Target, a bacterial DinB-like domain-containing protein: MDTFQDLLADGFSRVEEGVGAVLDGMSPEQLRWRPDDEANPVGWLLWHLLRQQDAQLAQLSGEDQAWDQGWSERLDLPYPPDAMGYGQDPEEVGRFELSDPDLLVGYAGAVHELTRRLVAGLDAQEMERVLDDSFDPPVTVGVRVFSVLEDAIKHLGQAEYVKGLAQRA

Starting design, a 78-residue minibinder: MILAKFRLDPDFPNLYLVIEEDDDDDDDDDLVKYYVYDTREGRYLSKPKRLPKSSLNRSTIEYFLFDASFMVRRNRSR

The two are predicted to dock like this:
Amino acid sequence: MDTFQDLLADGFSRVEEGVGAVLDGMSPEQLRWRPDDEANPVGWLLWHLLRQQDAQLAQLSGEDQAWDQGWSERLDLPYPPDAMGYGQDPEEVGRFELSDPDLLVGYAGAVHELTRRLVAGLDAQEMERVLDDSFDPPVTVGVRVFSVLEDAIKHLGQAEYVKGLAQRA
Amino acid sequence: MILAKFRLDPDFPNLYLVIEEDDDDDDDDDLVKYYVYDTREGRYLSKPKRLPKSSLNRSTIEYFLFDASFMVRRNRSR
């Protein structure tokens, strides 16, 4: 395993730990709380980042998404089964409801297991494989994986900020 | 003909993923092209990529949106 693989593995471990830390002590009401009617609540932000990580990394590894292996049914969100949150309008975001926050902890664990398997297989050759040559430079596997980590960390930070607001509301 | 237009990033409201019919005149009109476009600057930020219309679904569109959103940020400094 090279230094880049070690950093990716460490980054994704921090995402799973961070999701758990955010969810610790949160009620279902706090998960859906919003600073205004355009804002994304904690529960939606965590679901969205996990969905993106799940879908994007499963596609690269060729595995089925964790979402499609029981977690869609368990969370039972008020969205189409294949929704990932991208492009949802504020009314759709506002319908987010999850009665058991521990379901997100469980889903995060399942997504992390799939992530560890993918990262363990990322050698230099796989990282260089081109996925989309319509950009300059092209999108490679390495770029896609790093973009997934970046997206997850950004949404996690947003969730941490909204949690603080919800606790003072 | 533009079939769909998706805003990439709320922080950059002029940047879109555009999907349009390929205006090639042959009887094989099952192709679309997609590209990233900046409506403020009036320019493409990616090369148009052609694919069968039949390959479009929510999942493929979401994968395109994901890549486009991150690659646009890489290219902002140009």
């Amino acid at each position: 395993m090279d230094t880049f693989q070690d950093l990716l593995a460490d980054g994704f471990s921090r995402v799973e730990e961070g999701v758990g830390a955010v969810l610790d002590g949160m009620s279902p009401e706090q998960l859906r709380w919003r600073p205004d009617d355009e804002a994304n609540p904690v529960g939606w932000l965590l679901w969205h980042l996990l969905r993106q990580q799940d879908a994007q990394l499963a596609q690269l590894s060729g595995e089925d998404q964790a979402w499609d292996q029981g977690w869609s049914e368990r969370l039972d969100l008020p969205y189409p089964p294949d929704a990932m949150g991208y492009g949802q309008d504020p009314e759709e975001v506002g319908r987010f409801e999850l009665s058991d926050p521990d379901l997100l902890v469980g889903y995060a664990g399942a997504v992390h297991e799939l992530t560890r398997r993918l990262v363990a297989g990322l050698d230099a050759q796989e990282m260089e494989r081109v996925l989309d040559d319509s950009f300059d430079p092209p999108v490679t596997v390495g770029v896609r994986v790093f973009s997934v980590l970046e997206d997850a960390i950004k949404h996690l930070g947003q969730a941490e900020y909204v949690k603080g607001l919800a606790q003072r509301a | 003909m533009i079939l769909a237009k998706f805003r990439l990033d709320p922080d950059f409201p002029n940047l879109y993923l555009v999907i349009e019919e390929d205006d090639d005149d042959d009887d094989d009109d099952d192709l679309v092209k997609y590209y990233v476009y900046d409506t403020r600057e009036g320019r493409y930020l990616s090369k148009p990529k052609r694919l069968p219309k039949s390959s479009l679904n929510r999942s493929t569109i979401e994968y395109f949106l994901f890549d486009a959103s991150f690659m646009v940020r890489r290219n902002r400094s140009r």

The site combines a helical face of the target (Gln52 to Gln59 and Val143 to Asp151) with two loops, one bearing Asp82, Met84 and Tyr86, the other running from Asp132 through Phe135 to Val139. The binder lays its helix across this face, with its Tyr63, Phe66 and Phe70 against the target's helices, while its strands meet the Phe135 loop. All structures and effects on binding described here are estimates from structure prediction, and none has been measured. Each step alters the template, meaning the best design so far, and is compared with it. Substituted residues belong to the binder, and the partners they contact to the target.

Step 1 puts lysine in place of Asp67, in the helix, and the variant is predicted to bind worse. The aspartate sits near the target's like-charged Asp132, but it also touches Val139 and forms a salt bridge with Arg144. With lysine, the complex cannot be modelled reliably. Trading that bridge for repulsion from Arg144 may outweigh any relief near Asp132.

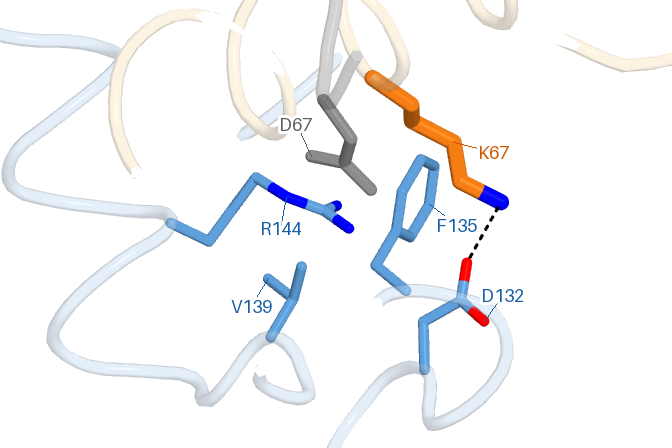
Lysine in place of Asp67 near target Asp132, Phe135 and Arg144, with the old side chain gray, the new one orange and target residues blue, as in all close-ups. Only one of the repeated predictions is pictured each time, with dashes for its possible hydrogen bonds; the text follows the consensus of the predictions, so the two can differ.

Step 2, histidine in place of the helix residue Phe70, is predicted to bind better. Phenylalanine lies against the target's Ser147 and Glu150; histidine keeps Ser147 and meets Asp151 instead. The binder's Tyr63 also gains a hydrogen bond to the backbone of target Ala55. A compact ring with polar nitrogens plausibly suits this acidic patch better than a hydrocarbon ring. This design becomes the template.

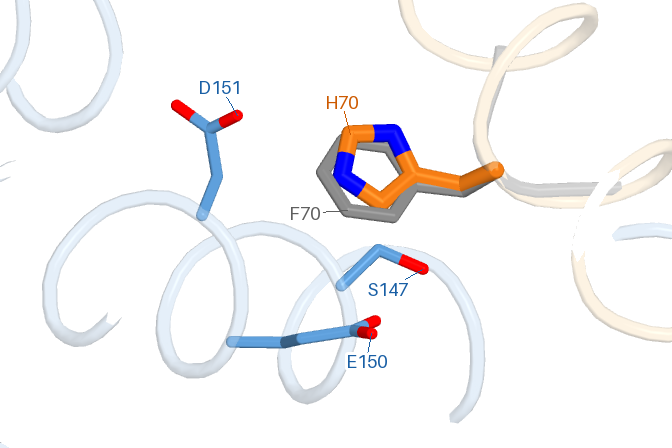
Histidine in place of Phe70, with target Ser147, Glu150 and Asp151.

Step 3 combines tyrosine in place of Lys47, in a loop, with glutamate in place of Arg58, in the helix. Predicted binding is about the same. The binder nevertheless docks differently: position 47 gives up its hydrogen bonds to the backbone of target Asp133 and Ser134 and rests on Asp82 and Met84, while position 58 loses its salt bridge with Asp82. The template is kept.

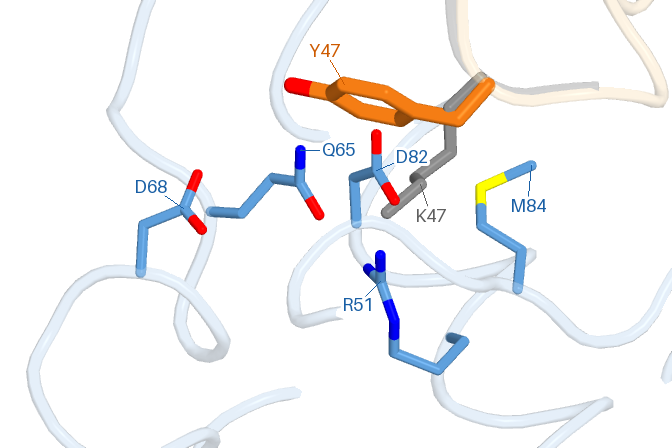
Tyrosine in place of Lys47 near target Asp82 and Met84, with the old binder laid onto the new pose.

With glutamate in place of Lys49 and glutamine in place of Phe66, step 4 is predicted to bind far worse. No dependable binding mode emerges. In the template, Lys49 pairs from its strand with the target's Asp132, and Phe66 nestles among Gln56, Arg144, Ser147, Val148 and Asp151. Reversing the charge and removing the central ring could each be responsible.

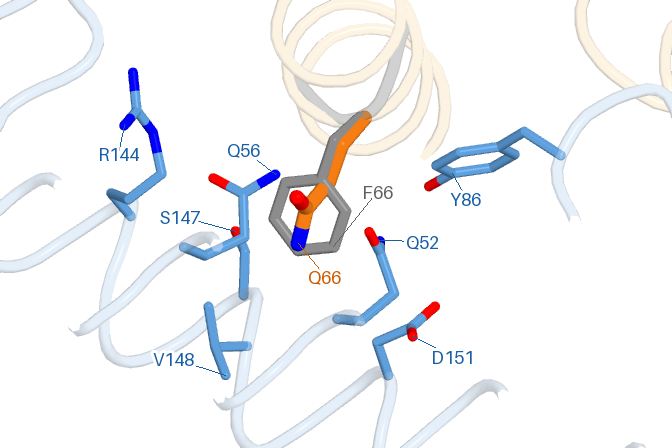
Glutamine in place of Phe66 among target Gln56, Ser147, Val148 and Asp151, with the variant laid onto the earlier design's pose.

Step 5 places threonine at the strand position Ser46, leaving predicted binding essentially unchanged. Both small hydroxyl side chains lie against the target's Phe135. The binder's Phe64 and Asp67 now touch that ring and its Val36 leaves it, while its Tyr34 and Arg58 lose polar contacts. Gains and losses appear to cancel, and serine stays.

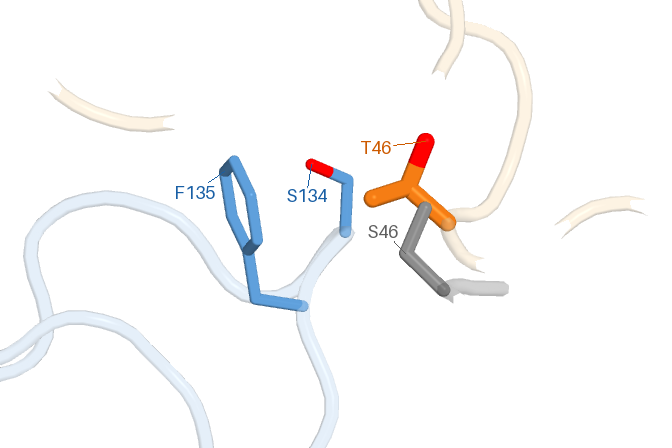
Threonine in place of Ser46, with target Ser134 and Phe135.

In step 6, phenylalanine in place of Tyr63 makes no clear difference to predicted binding. The ring still covers the target's Ala55, Gln56 and Gln59 and now reaches Met84, though the hydrogen bond to the Ala55 backbone is gone. The hydroxyl therefore seems dispensable, but the template retains it.

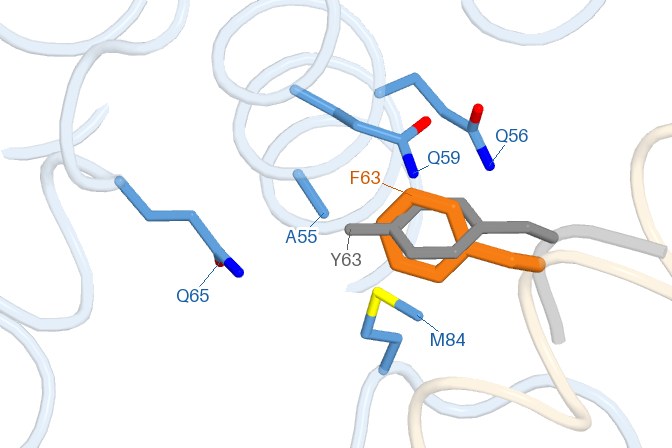
Phenylalanine in place of Tyr63, with target Ala55, Gln56, Gln59 and Met84.

Step 7 alters the helix with methionine in place of Arg58, glutamine in place of Glu62, glycine in place of Asp67 and lysine in place of Arg74. The variant is expected to bind about as well as the template. The salt bridges to target Asp82 and Arg144 disappear. In exchange, Met58 meets the target's Met84, Gln62 leaves Met84 to hydrogen-bond with Gln52, and Lys74 settles against Pro137. The Asp67 bridge can thus be spared, at least in this combination. Nothing is carried forward.

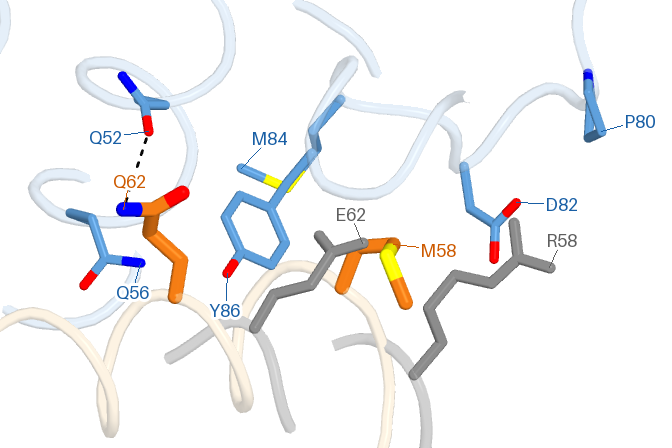
Glutamine in place of Glu62 and methionine in place of Arg58, with target Gln52, Gln56, Asp82 and Met84.

Predicted binding also holds level in step 8, with methionine in place of Tyr63 and tyrosine in place of Met71. Met63 keeps the target's Gln56 and Gln59 but loses Ala55. Further along the helix, Tyr71 stays on Phe135 and trades Pro137 and Val139 for Asp136, hydrogen-bonding to its backbone. Either both positions are tolerant or the effects offset each other, and the template stands.

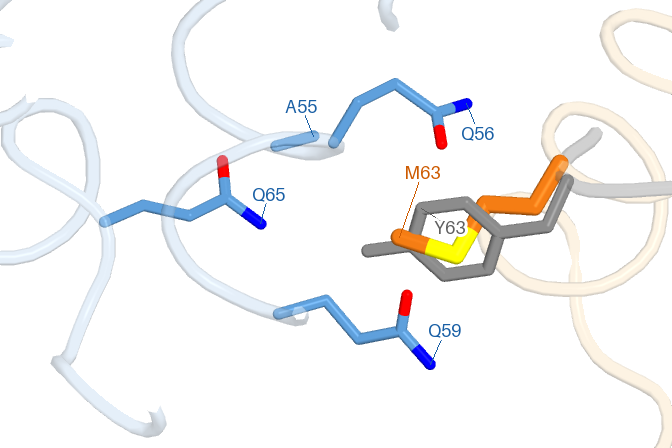
Methionine in place of Tyr63, with target Ala55, Gln56 and Gln59.

Step 9 pairs threonine in place of Ser46 with arginine in place of His70 and is predicted to bind worse. Since the threonine alone is neutral, arginine is the likelier cause. Histidine sits against the target's Ser147 and Asp151, whereas arginine only grazes Val143 and Ser147. A positive charge is apparently no replacement for a ring that fits.

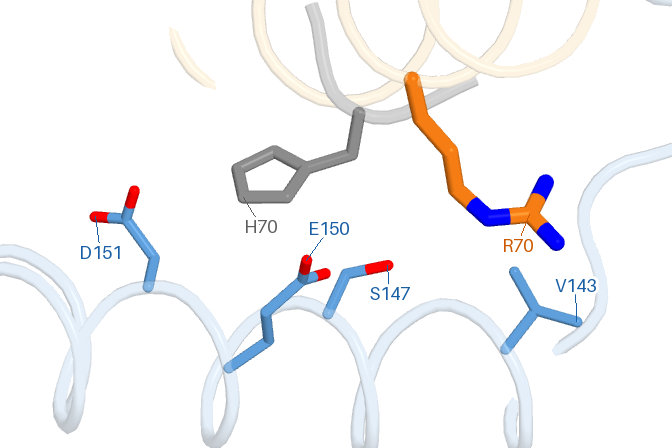
Arginine in place of His70, with target Val143, Ser147, Glu150 and Asp151.

Step 10 puts tryptophan in place of Phe66, arginine in place of Asp67, serine in place of Ala68 and isoleucine in place of Arg74. The model has it binding far worse, and cannot place the binder with any certainty. Ala68 and Arg74 have only marginal contacts to lose, so suspicion falls on the others: tryptophan may overfill the space beside target Val148, and Arg67 would face the like charge of Arg144.

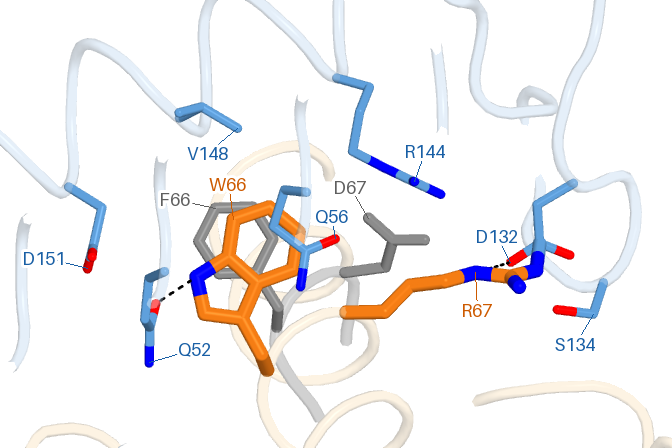
Tryptophan in place of Phe66 and arginine in place of Asp67, with target Gln56, Asp132, Arg144 and Val148.

Step 11 brings methionine in place of Ser46, arginine in place of Lys49, glutamine in place of Arg58 and leucine in place of Phe66. Far worse binding is predicted, and the docking is again uncertain. Arg49 preserves the charge that pairs with target Asp132, and Arg58 has been replaced before without a net loss. The substitution of Phe66, shared with steps 4 and 10, is the leading suspect, although it is never tested alone.

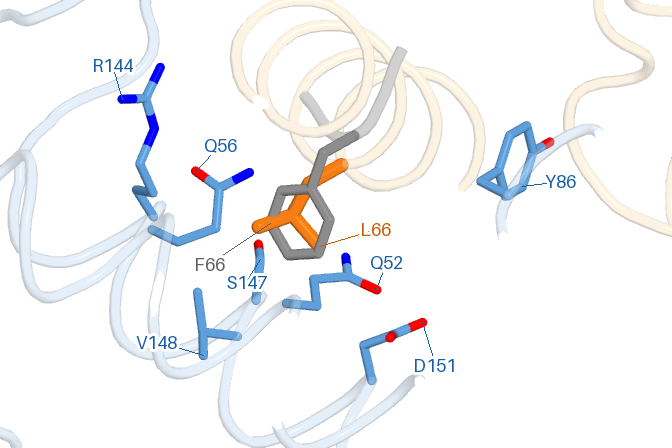
Leucine in place of Phe66, with target Gln56, Arg144, Ser147, Val148 and Asp151.

Asparagine in place of Arg58 and phenylalanine in place of Glu62 give step 12, which is predicted to bind worse. Asn58 only brushes the target's Asp82, with no salt bridge, while Phe62 extends the glutamate's contact with Met84 to Gln56 and Tyr86. The broader contact brings no net benefit, perhaps because a bulky nonpolar ring suits these partly polar surroundings poorly.

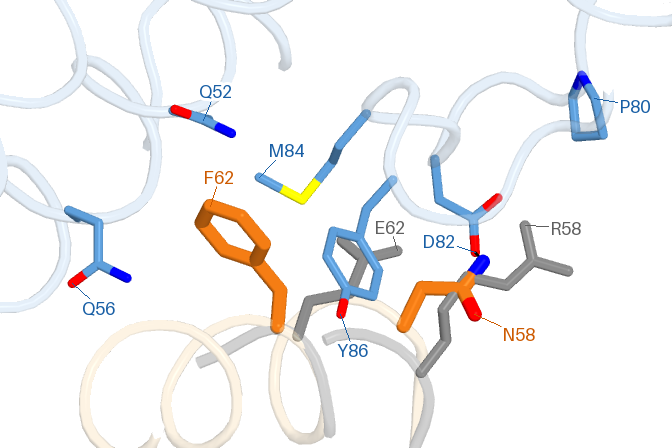
Phenylalanine in place of Glu62 and asparagine in place of Arg58, with target Gln56, Asp82, Met84 and Tyr86.

Step 13 introduces isoleucine in place of Leu15 and glutamine in place of Ser46, both in strands, and is predicted to bind far better. Position 15 stays clear of the target. Glutamine keeps the serine's contact with target Phe135 and is long enough to hydrogen-bond with Ser134. Elsewhere, the binder's Arg58 switches its salt bridge from target Asp82 to Glu92, and its Glu62 gains a hydrogen bond to the backbone of target Met84. Gln46 offers the more direct explanation, but an indirect effect of Ile15 cannot be excluded. Both enter the template.

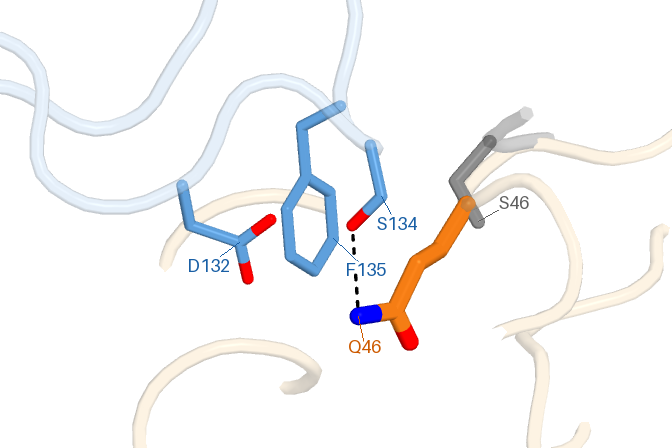
Glutamine in place of Ser46, with target Asp132, Ser134 and Phe135.

For step 14, valine in place of Leu45, the prediction is little changed. Either side chain merely skims the target's Ser134, Phe135 and Asp136 from the strand, so shortening it probably matters little. Leucine remains.

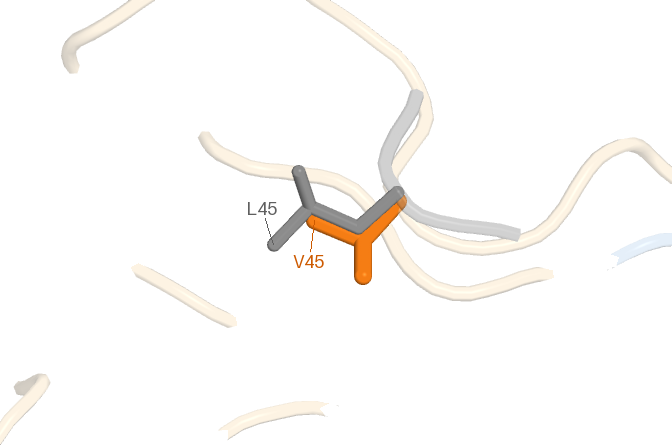
Valine in place of Leu45, with no target residue close enough to be drawn.

Step 15, with tryptophan in place of Gln46 and threonine in place of His70, is expected to bind far worse. Tryptophan lies against the target's Phe135 and Asp136 but forfeits the hydrogen bond to Ser134, and the binder's Lys47 loses its backbone pairing with that serine too. The short threonine scarcely reaches target Ser147 and misses Asp151. Both regions lose contacts, so the cost cannot be assigned to one substitution.

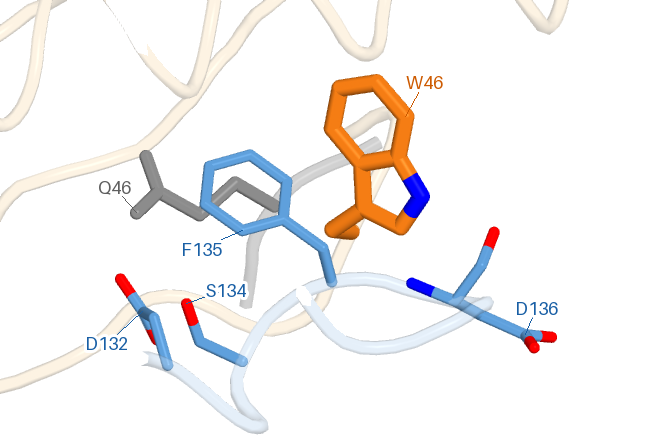
Tryptophan in place of Gln46, with target Ser134, Phe135 and Asp136.

Step 16 changes the helix with serine in place of Arg58, glutamine in place of Glu62, and methionine in place of both Tyr63 and Leu65. This variant is predicted to bind far worse. Ser58 cannot keep the salt bridge with target Glu92, Met63 lacks the tyrosine's contact with Met84, and the binder's Ser69 loses its hydrogen bond to target Tyr86. Yet Gln62 retains the hydrogen bonds to the backbone of target Met84, Gly85 and Tyr86, and Met65 still meets Tyr86. Small losses may add up, but the contacts do not fully explain so large a drop.

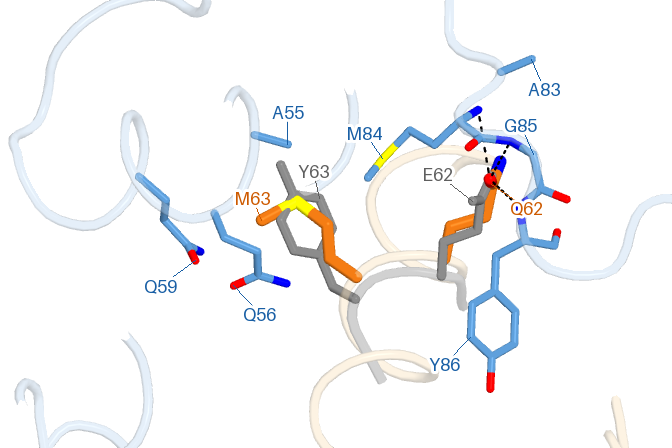
Glutamine in place of Glu62 and methionine in place of Tyr63, with target Ala55, Gln56, Met84 and Tyr86.

Step 17 has isoleucine in place of Leu45, glutamine in place of Glu62, histidine in place of Met71 and glycine in place of Ser77. Better binding is predicted. The contacts give no evident reason: Ile45 remains marginal, Gly77 is in a loop clear of the target, Gln62 touches target Met84 and Tyr86 without the glutamate's hydrogen bonds, and His71 keeps Phe135 but loses Val139. The substitutions pass into the template together, with none individually credited.

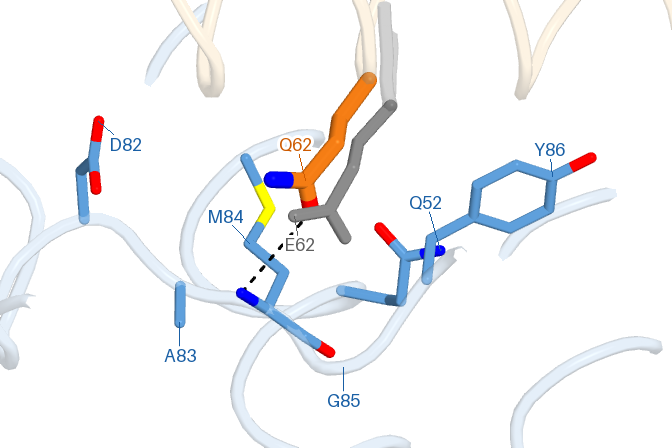
Glutamine in place of Glu62, with target Met84, Gly85 and Tyr86.

In step 18, phenylalanine in place of Arg7, aspartate in place of Ser59, asparagine in place of Gln62 and serine in place of Asn75 yield a variant predicted to bind far worse. Asp59 and Asn62 form new hydrogen bonds to the target's Gln65 and Gln52, respectively. However, the shorter Asn62 no longer reaches Tyr86, and Ser75 loses a light contact with Pro137. Position 7, in a strand, makes no lasting contact and could act through the fold. The cause remains unresolved.

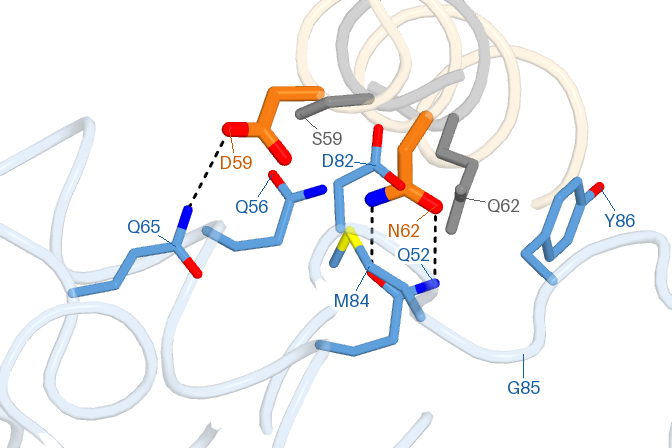
Asparagine in place of Gln62 and aspartate in place of Ser59, with target Gln52, Gln65, Met84 and Tyr86.

The best design is that of step 17, which is predicted to bind far better than the starting design and has a confidently modelled interface. It carries Ile15, Ile45, Gln46, Gln62, His70, His71 and Gly77.

Final design: MILAKFRLDPDFPNIYLVIEEDDDDDDDDDLVKYYVYDTREGRYIQKPKRLPKSSLNRSTIQYFLFDASHHVRRNRGR

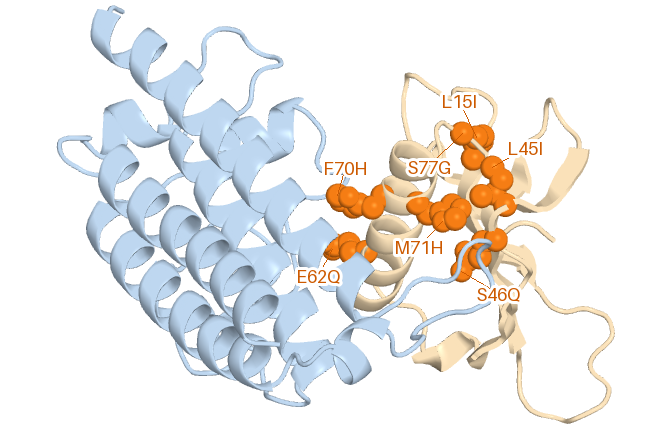
The final complex, with the target pale blue, the binder pale orange and side chains that differ from the start as orange spheres.

Against the target's helices, the predictions favor phenylalanine at binder position 66, among target Gln56, Ser147, Val148 and Asp151, and a compact polar ring, histidine, at 70 beside Ser147 and Asp151. Position 63 accepts tyrosine or phenylalanine over target Ala55, Gln56 and Gln59. At the Phe135 loop, they favor glutamine at 46 to hydrogen-bond with target Ser134, the backbone of Lys47 paired with the same serine, lysine at 49 opposite Asp132, and histidine or methionine at 71 against Phe135. Aspartate at 67 complements target Arg144, while glutamine or glutamate at 62 and leucine at 65 cover the loop bearing Met84 and Tyr86.

The clearest things to avoid are a positive charge at 67 and any replacement of Phe66, although the latter is only seen in combinations. Arginine or threonine at 70, tryptophan at 46, and phenylalanine or asparagine at 62 also occur only in variants predicted to bind worse, each alongside other substitutions. Overall, the predictions favor closely fitting rings on the helical face and polar side chains long enough to reach the flanking loops.